The most distinctive residue of this site on a Streptomyces acyl carrier protein is the serine of its Asp-Ser-Leu motif, which in this family carries the phosphopantetheine arm. The binder was an antibody Fv of 224 residues. All structures and changes in binding were computed, and none was measured in the lab.

Target sequence: MKPETYSTVCDLIRKHSQALAGRDIEQSETLSDLGIDSLEQLSLVVDVENCFDVSIDDEELAEVRTVKDLAELVDRHRGKG

Starting Fv: VH: DVQLKQSGPGLVQPSQSLSITCTVSGFSSGFYLDHWVRQSPGKGLEWLGVILNSGSSYYNAAFISRLTISKDNSKSQVFFKMNSLQANDTGIYYCGRWQRSEGSDYWGQGTSVTVSS VL: DIQMTQTTSSLSASLGDRVTISCRASQDVGFYLNWYQQKPDGTVKLLIYYASKLASGVPSRFSGSGSGTDYSLTISNLEQEDIATYFCQQSLHGLFTFGGGTKLEIK

Predicted starting complex, target first:
């Protein structure tokens, strides 16, 4: 996982909840624990796809629980094209 | 190239259920979302919910108790069912396919629904 | 919920005019702002996504701009087929809220 990917993913997560503004986000925290409900998680994924110019399928999303999972998924797609 | 065709009733009595089938042609693969939007005179356009290719569905909280979205990928069909319709549910109901990476969103022709008293 | 406000509910313009339609979000939507066209027959098309990107198959006379809370759709060289209602929509936060629409008529 590249550090710049993790940092950018955290910035995107903070955009999706004002309660997270200025908050440190731990890699092991789940999106649900951060207060991002399932509908907002969908919005976050669209934001991630646009920001990194990647395409994430539904089956890959089903494997994502934590912030670390999301950042690693992004890195896997950035290596593909 | 992608087309969505909607079927379903135009006139519904109070407390009845609305069922709409959205049939998609011209595309069957790739990343996309199938979403539902309604348009009413009093509230304009309201997003109702979405279903992913996997069958996972997500709903506007205001409708979650009475709305079910499902699909049959083998028939390229998406199903919309909303229970307990009332007069303020009168409007035009659209299905759409948003292809996230391609910057396209294809909509059906709309189903005009009137909930008469 | 994020409220999307289109303060102009209708406007009239002449063929060939340059028309600008405004949209304001109740909070920053980070360029996740789409524009839709609804023709009088009910046909809906995506025109602009991510504030300024032209959707597939949309004529180049349509353009989008803006940032933060303030966004605009511009139609250069207005044509008869552009008679429609135009809606903005935010796609950053759940519910994907729409504006109230701006009805464009040719005078």
């Amino acid at each position: 996982m590249k550090p710049e990917t993790y940092s950018t993913v955290c910035d995107l997560i903070r955009k999706h909840s004002q309660a997270l503004a200025g908050r440190d986000i731990e890699q092991s925290e789940t999106l649900s624990d951060l207060g991002i409900d399932s509908l907002e998680q969908l919005s976050l994924v669209v934001d991630v796809e646009n920001c990194f110019d990647v395409s994430i399928d539904d089956e890959e999303l089903a494997e994502v629980r934590t912030v670390k999972d999301l950042a690693e998924l992004v890195d896997r797609h950035r290596g593909k094209g | 190239d992608v087309q969505l065709k909607q079927s379903g009733p135009g006139l519904v009595q109070p407390s009845q259920s609305l069922s709409i089938t959205c049939t998609v042609s011209g595309f069957s693969s790739g990343f996309y979302l199938d979403h539902w939007v309604r348009q009413s005179p009093g509230k304009g356009l309201e997003w109702l919910g979405v279903i992913l290719n996997s069958g996972s569905s997500y709903y506007n909280a205001a409708f979650i108790s009475r709305l079910t979205i499902s699909k049959d990928n083998s028939k390229s069909q998406v199903f919309f069912k909303m229970n307990s319709l009332q007069a303020n549910d009168t409007g035009i109901y659209y299905c759409g396919r948003w292809q996230r990476s391609e910057g396209s969103d294809y909509w059906g022709q709309g189903t005009s629904v009137t909930v008469s008293s | 919920d994020i409220q999307m406000t289109q303060t102009t509910s209708s406007l009239s313009a002449s063929l060939g005019d340059r028309v600008t339609i405004s949209c304001r979000a109740s909070q920053d939507v980070g360029f996740y702002l789409n524009w839709y066209q609804q023709k009088p027959d009910g046909t809906v098309k995506l025109l602009i996504y991510y504030a300024s990107k032209l959707a597939s198959g949309v004529p180049s006379r349509f353009s989008g701009s803006g940032s933060g809370t303030d966004y605009s759709l511009t139609i250069s060289n207005l044509e008869q087929e552009d008679i429609a209602t135009y809606f903005c929509q935010q796609s950053l936060h759940g519910l994907f809220t729409f504006g109230g629409g701006t009805k464009l008529e040719i005078k």

Numbering runs sequentially along each chain, not by an antibody scheme. Binder residues carry VH or VL, and all others belong to the target.

That serine, Ser38, lay on a helix with hydrophobic Leu39, Leu42 and Val46, surrounded by acidic residues. At the start, VH reached Ser38, Glu49, Asp57 and Asp58, while VL reached Lys15, His16, Glu40 and Asp47. Both chains touched the two leucines.

## Mutant 1: VH 31 and 52

Valine went in place of VH Phe31, which had rested against Asp57, and isoleucine in place of VH Leu52, which had touched Asp58. Once these changes were introduced, the predicted interaction weakened. No reliable pose emerged to explain why, and the starting design remained the running best.

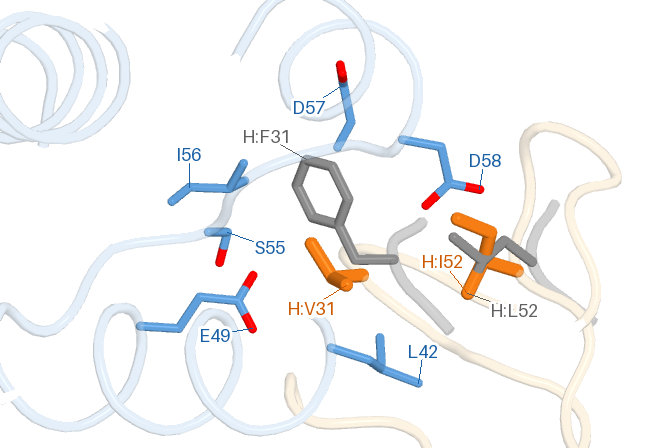
VH Val31 and Ile52 overlaid on the earlier pose near target Asp57 and Asp58, with old side chains gray, new ones orange and target residues blue. Here and below, any dashes link polar atoms that lie close in one sampled model; the description keeps to bonds found in a majority of the models.

## Mutant 2: VH 54 and VL 92

This mutant had histidine in place of VH Ser54 and tyrosine in place of VL Leu92. The old residues had made backbone hydrogen bonds to Asp58 and His16 respectively, and the leucine also lay against Lys15. With this pair, predicted binding suffered. The complex was too uncertain to interpret, and neither change was kept.

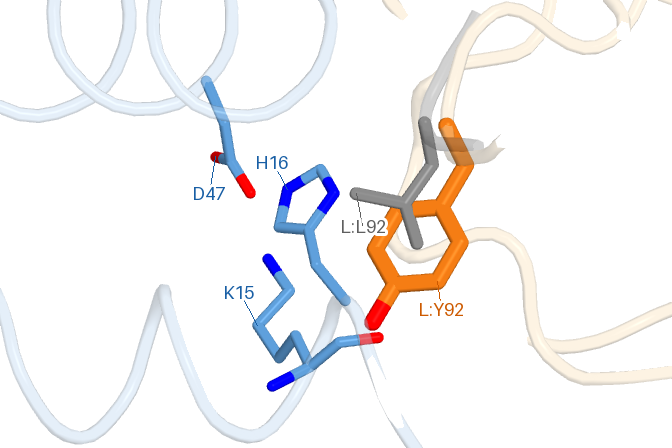
VL Tyr92 overlaid on the earlier pose near target Lys15, His16 and Asp47.

## Mutant 3: VH 56 and VL 92

Aspartate went in place of VH Ser56, which had no lasting contact, and phenylalanine in place of VL Leu92, beside Lys15 and His16. For this mutant, the computed strength of binding grew, making it the running best.

VH Asp56 hydrogen-bonded to Ser38, whereas VL Phe92 found no steady partner. The pose shifted, bringing VH Phe31 onto Leu42 and Leu61. A carboxylate suits a serine hydroxyl, but the gain could have come from either change.

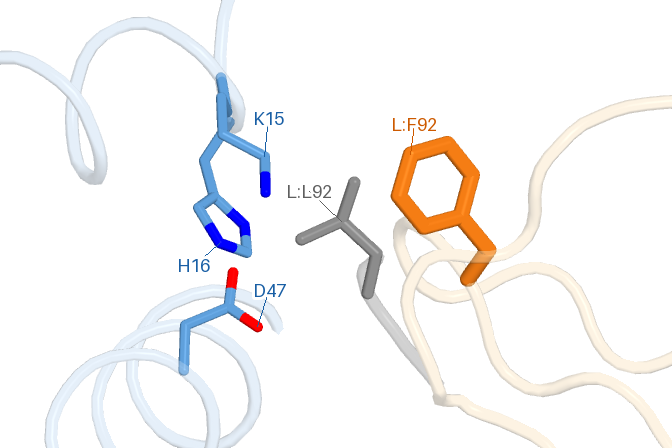
Phenylalanine in place of VL Leu92, with target Lys15, His16 and Asp47.

## Mutant 4: VL 30 and 94

Arginine went in place of VL Gly30, which had grazed Asp47, and histidine in place of VL Gly94, which had brushed Leu39 and Glu40. By the model's reckoning, this was a far weaker binder than the running best. It gave no trustworthy pose. Perhaps one or both loops needed glycine's small size or flexibility.

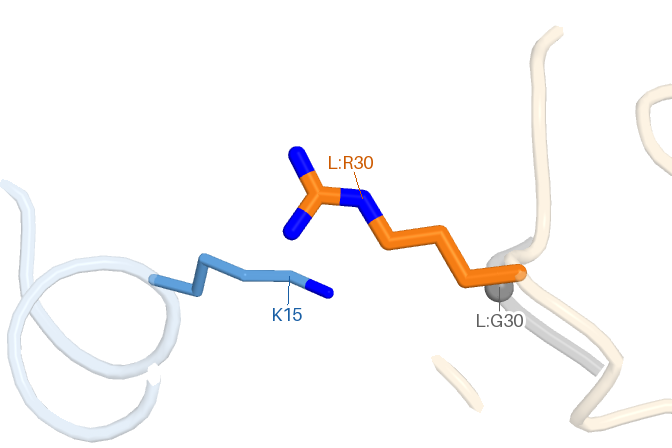
VL Arg30 overlaid on the earlier pose near target Lys15.

## Mutant 5: VH 31 and 58, VL 32

Three aromatics changed: isoleucine in place of VH Phe31, histidine in place of VH Tyr58 and methionine in place of VL Tyr32. The first had covered Leu42, Asp58, Leu61 and Ala62, the second had hydrogen-bonded to Ser38, and the third to Ser43 and Asp47. The binder's predicted grip was tightened, and all three changes were carried forward.

VH Ile31 touched Asp58 and Leu61, VH His58 kept a bond to Ser38, and VL Met32 lay across Ser43, Val46 and Asp47. Flexible, nonpolar methionine may have suited Val46, although its effect was not isolated.

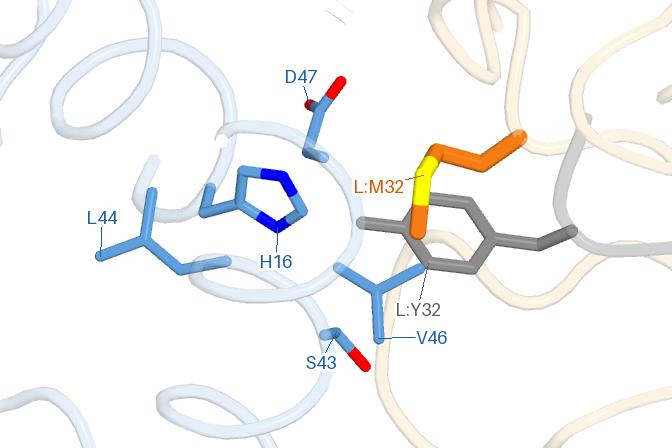
Methionine in place of VL Tyr32, with target Ser43, Val46 and Asp47.

## Mutant 6: VH 58, VL 32 and 92

Tyrosine returned in place of VH His58, a partner of Ser38. Arginine went in place of VL Met32, on Val46 and Asp47, and tyrosine in place of VL Phe92, now on Lys15 and His16. Per the model, these changes probably impaired recognition of the target, and they were dropped.

VL Arg32 formed a salt bridge with Asp47, but VL Tyr92 lost His16 and scarcely reached Lys15, and VL Ser91 lost its backbone bond to Ser43. Those losses may have outweighed the new charge pair.

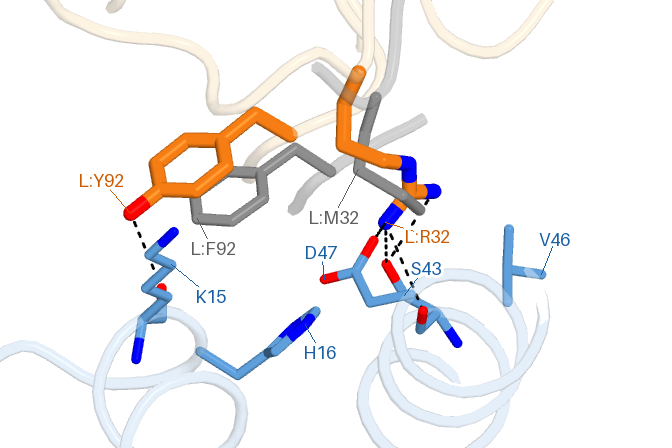
The changes to VL Arg32 and Tyr92, with target Lys15, His16 and Asp47.

## Mutant 7: VH 31, 52 and 100

Glutamate went in place of VH Ile31, on Asp58 and Leu61; isoleucine in place of VH Leu52, on Ser38; and leucine in place of VH Arg100, which had bridged to Glu49. Once they were introduced, the modelled interaction weakened sharply.

All three new residues touched Leu42, but the Glu49 salt bridge was gone and VH Glu31 sat near the like charge of Asp58. A more negative binder plausibly fitted this acidic patch poorly.

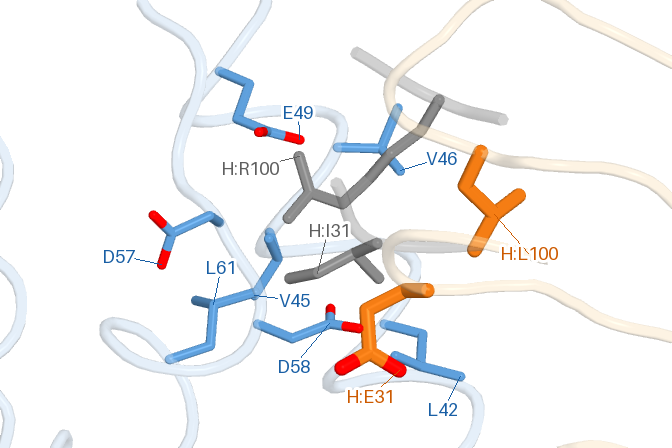
The changes to VH Leu100 and Glu31, with target Leu42, Glu49 and Asp58.

## Mutant 8: VH 31 and VL 32

Serine went in place of VH Ile31, on Asp58 and Leu61, and glutamate in place of VL Met32, on Ser43, Val46 and Asp47. Here predicted binding was essentially unaffected, and the running best stood.

VH Ser31 hydrogen-bonded to Asp58, while VL Glu32 bonded to His16 but lay close to Asp47. The new bonds may have offset that repulsion.

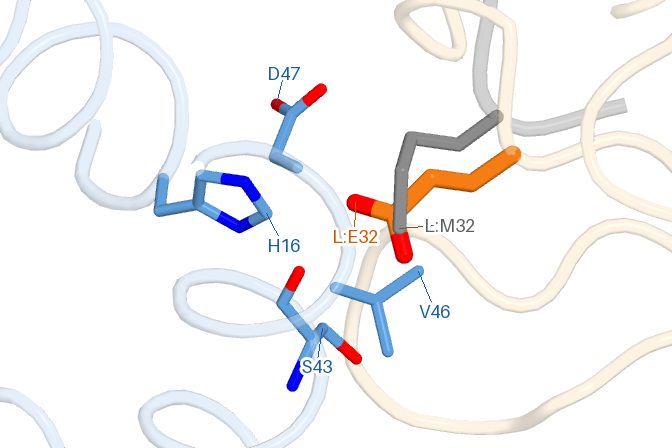
Glutamate in place of VL Met32, with target His16 and Asp47.

## Mutant 9: VH 100 and VL 49

Asparagine went in place of VH Arg100, which had engaged Val46, Glu49 and the Ile56 backbone, and valine in place of VL Tyr49, a framework residue without steady contacts. For this mutant, the expected strength of binding persisted, and neither change was adopted.

VH Asn100 still touched Val46 and hydrogen-bonded to Glu49, while VL Val49 stayed unengaged. A neutral donor could apparently stand in for the salt bridge.

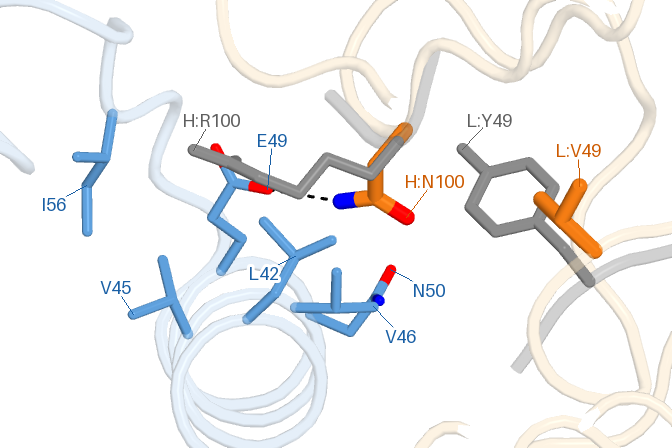
The changes to VH Asn100 and VL Val49, with target Val46, Glu49 and Asn50.

## Mutant 10: VH 56 and VL 93

Threonine went in place of VH Asp56 and glycine in place of VL His93, residues that had hydrogen-bonded to Ser38 and Glu40 respectively. The model reckoned this a much weaker binder than the running best. Losing two neighbouring polar anchors was a possible cause, but no dependable pose was available to check.

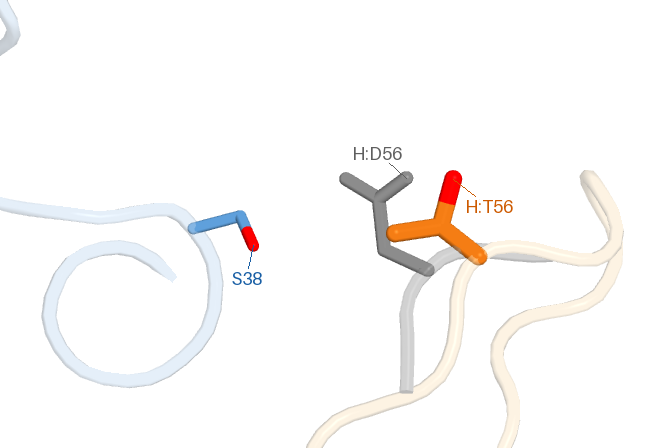
VH Thr56 overlaid on the earlier pose near target Ser38.

## Mutant 11: VH 58 and VL 27

The binder was altered by methionine in place of VH His58, which had touched Asp37 and Leu39 and bonded to Ser38, and isoleucine in place of the unengaged VL Gln27. Its computed grip was thereby loosened.

VH Met58 kept the packing but lost the hydrogen bond, and VL Ile27 made no steady contact. This suggested that Ser38 preferred a polar partner, though some contacts elsewhere also disappeared.

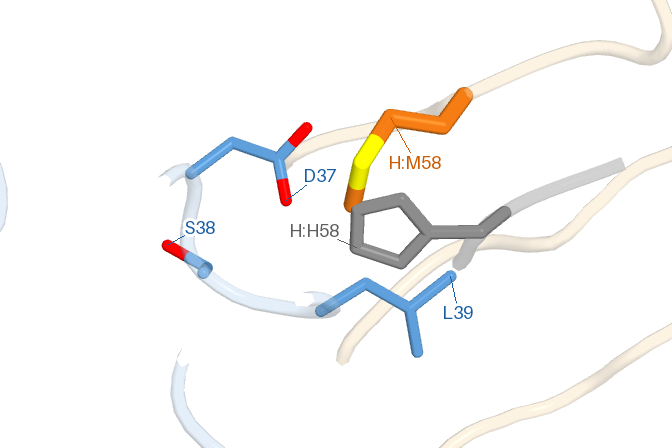
Methionine in place of VH His58, with target Asp37, Ser38 and Leu39.

## Mutant 12: VH 53 and 57

Tryptophan went in place of VH Asn53 and threonine in place of VH Ser57, where neither old residue had a steady contact. Per the model, the pair probably enhanced recognition of the target, and this became the running best.

VH Trp53 settled against Leu42 and VH Leu52 gained Leu39, while VH Thr57 remained unengaged. Covering these leucines may have repaid the loss of hydrogen bonds from VL to His16 and Glu40.

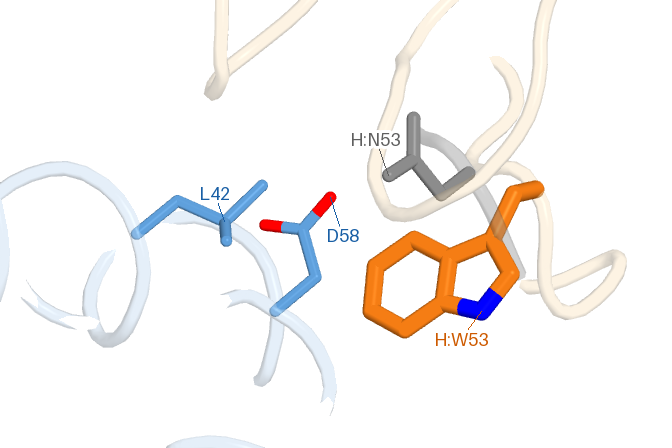
Tryptophan in place of VH Asn53, with target Leu42 and Asp58.

## Mutant 13: VH 31, VL 93 and 95

Phenylalanine went in place of VH Ile31, on Leu42, Asp58 and Leu61; glycine in place of VL His93, now only grazing Glu40; and arginine in place of the unengaged VL Leu95. With these introduced, the predicted interaction persisted about unaltered, and none was kept.

VH Phe31 reached Ala62, but neither new VL residue held the target. VL His93 had already lost its hydrogen bond, which may explain why it could be spared.

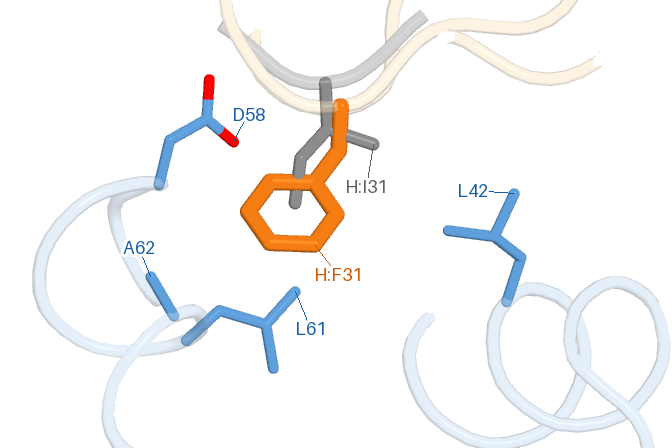
Phenylalanine in place of VH Ile31, with target Asp58, Leu61 and Ala62.

## Mutant 14: VH 31, VL 50 and 53

Valine went in place of VH Ile31, on Leu42, Asp58 and Leu61; leucine in place of VL Tyr50, hydrogen-bonded to Asp47; and tyrosine in place of VL Lys53, which had skimmed Asn50. With this trio, modelled binding suffered.

VL Tyr53 gained a hydrogen bond to Asn50, but VH Val31 reached neither target leucine, and VL Leu50 had no hydroxyl to offer Asp47. Either loss could have contributed.

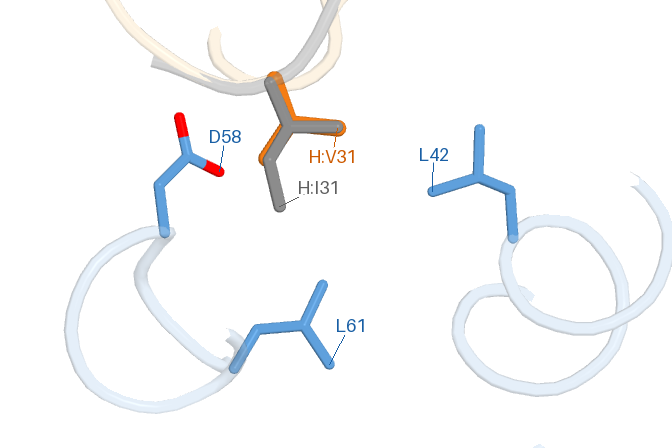
Valine in place of VH Ile31, with target Leu42, Asp58 and Leu61.

## Mutant 15: VH 31 and VL 95

This mutant had phenylalanine in place of VH Ile31, on Leu42, Asp58 and Leu61, and arginine in place of the unengaged VL Leu95. Its predicted strength of binding held level, so the running best stayed.

VH Phe31 added Ala62, while VL Arg95 found no partner. Mutant 13 differed only at VL 93 and fared alike, so that side chain seemed to matter little here.

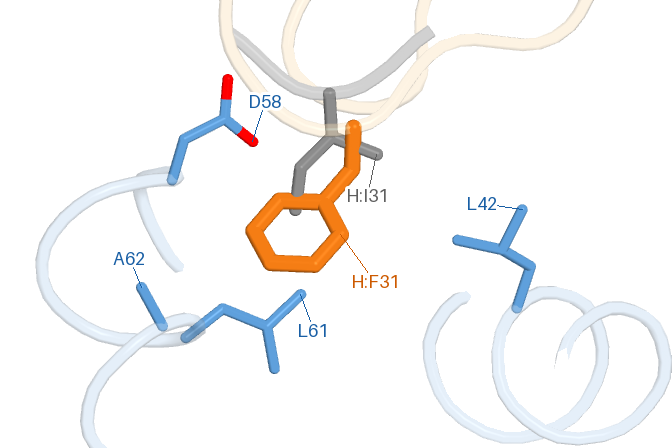
Phenylalanine in place of VH Ile31, with target Leu42, Asp58, Leu61 and Ala62.

## Mutant 16: VH 31 and 102, VL 95

Phenylalanine in place of VH Ile31 and arginine in place of VL Leu95 were joined by glycine in place of VH Glu102, which had no steady target contact. By the model's reckoning, this was a stronger binder than the running best, which it replaced.

VL Arg95 now formed salt bridges with Asp37 and Glu40 and lay against Leu39. Comparison with mutant 15 isolated VH Gly102 as the deciding change in this background, although it made no steady contact itself. It presumably acted indirectly, by freeing its loop or removing a negative charge near an acidic target.

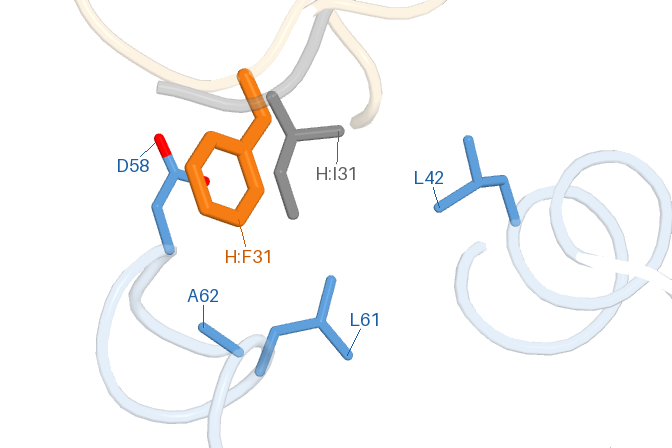
Phenylalanine in place of VH Ile31, with target Asp58 and Ala62.

## Mutant 17: VH 30, VL 32 and 95

The binder was altered by serine in place of VH Gly30, which had brushed Asp58; valine in place of VL Met32, spanning His16, Ser43, Val46 and Asp47; and leucine in place of VL Arg95, paired with Asp37 and Glu40. Its predicted grip was greatly loosened.

VH Ser30 made no steady contact, VL Val32 reached only Val46, and VL Leu95 could form neither salt bridge. Lost reach and lost charge pairing were both likely causes, but could not be separated.

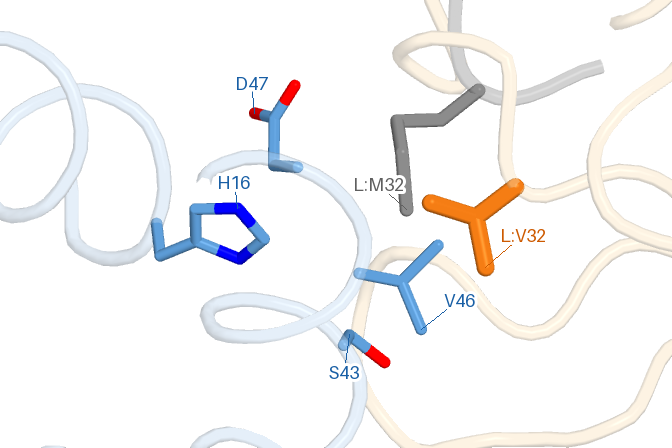
Valine in place of VL Met32, with target His16, Ser43, Val46 and Asp47.

## What the predictions favored

The best design overall was mutant 16, predicted to bind far better than the start. It carried Trp53, Asp56, Thr57, His58 and Gly102 in VH, and Met32, Phe92 and Arg95 in VL, with VH 31 back at phenylalanine.

Final Fv: VH: DVQLKQSGPGLVQPSQSLSITCTVSGFSSGFYLDHWVRQSPGKGLEWLGVILWSGDTHYNAAFISRLTISKDNSKSQVFFKMNSLQANDTGIYYCGRWQRSGGSDYWGQGTSVTVSS VL: DIQMTQTTSSLSASLGDRVTISCRASQDVGFMLNWYQQKPDGTVKLLIYYASKLASGVPSRFSGSGSGTDYSLTISNLEQEDIATYFCQQSFHGRFTFGGGTKLEIK

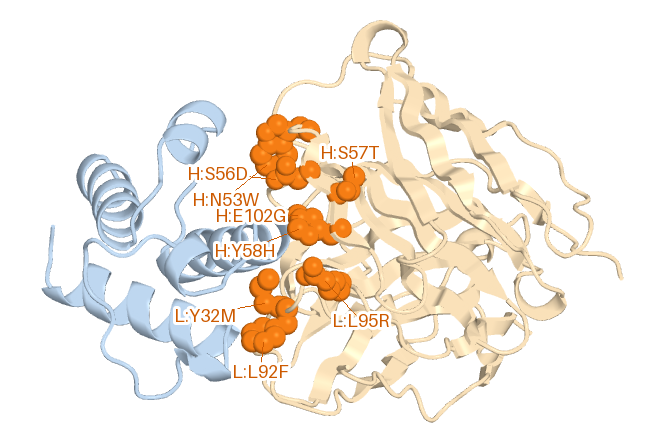
The whole final complex, with the target pale blue, the binder pale orange and side chains that differ from the start as orange spheres.

The predictions favored hydrophobic cover for the central helix: VH Trp47 and Val50 on Leu39, VH Leu33, Leu52 and Trp53 on Leu42, and a long side chain such as VL Met32 across Val46. They also favored hydrogen-bonding partners for Ser38, supplied by VH Asp56 and His58.

Around the acidic rim they favored positive charges and hydrogen-bond donors: VL Arg95 for Asp37 and Glu40 (when accompanied by VH Gly102), VL Tyr50 for Asp47, and arginine or asparagine at VH 100 for Glu49. VH 31 accepted phenylalanine, isoleucine or serine beside Asp58.

The changes to avoid were less certain, because each came in combination. Weaker predictions accompanied valine or glutamate at VH 31, isoleucine at VH 52, tyrosine at VL 92, valine at VL 32, bulky replacements for VL Gly30 and Gly94, and nonpolar replacements for the partners of Ser38 and Glu49.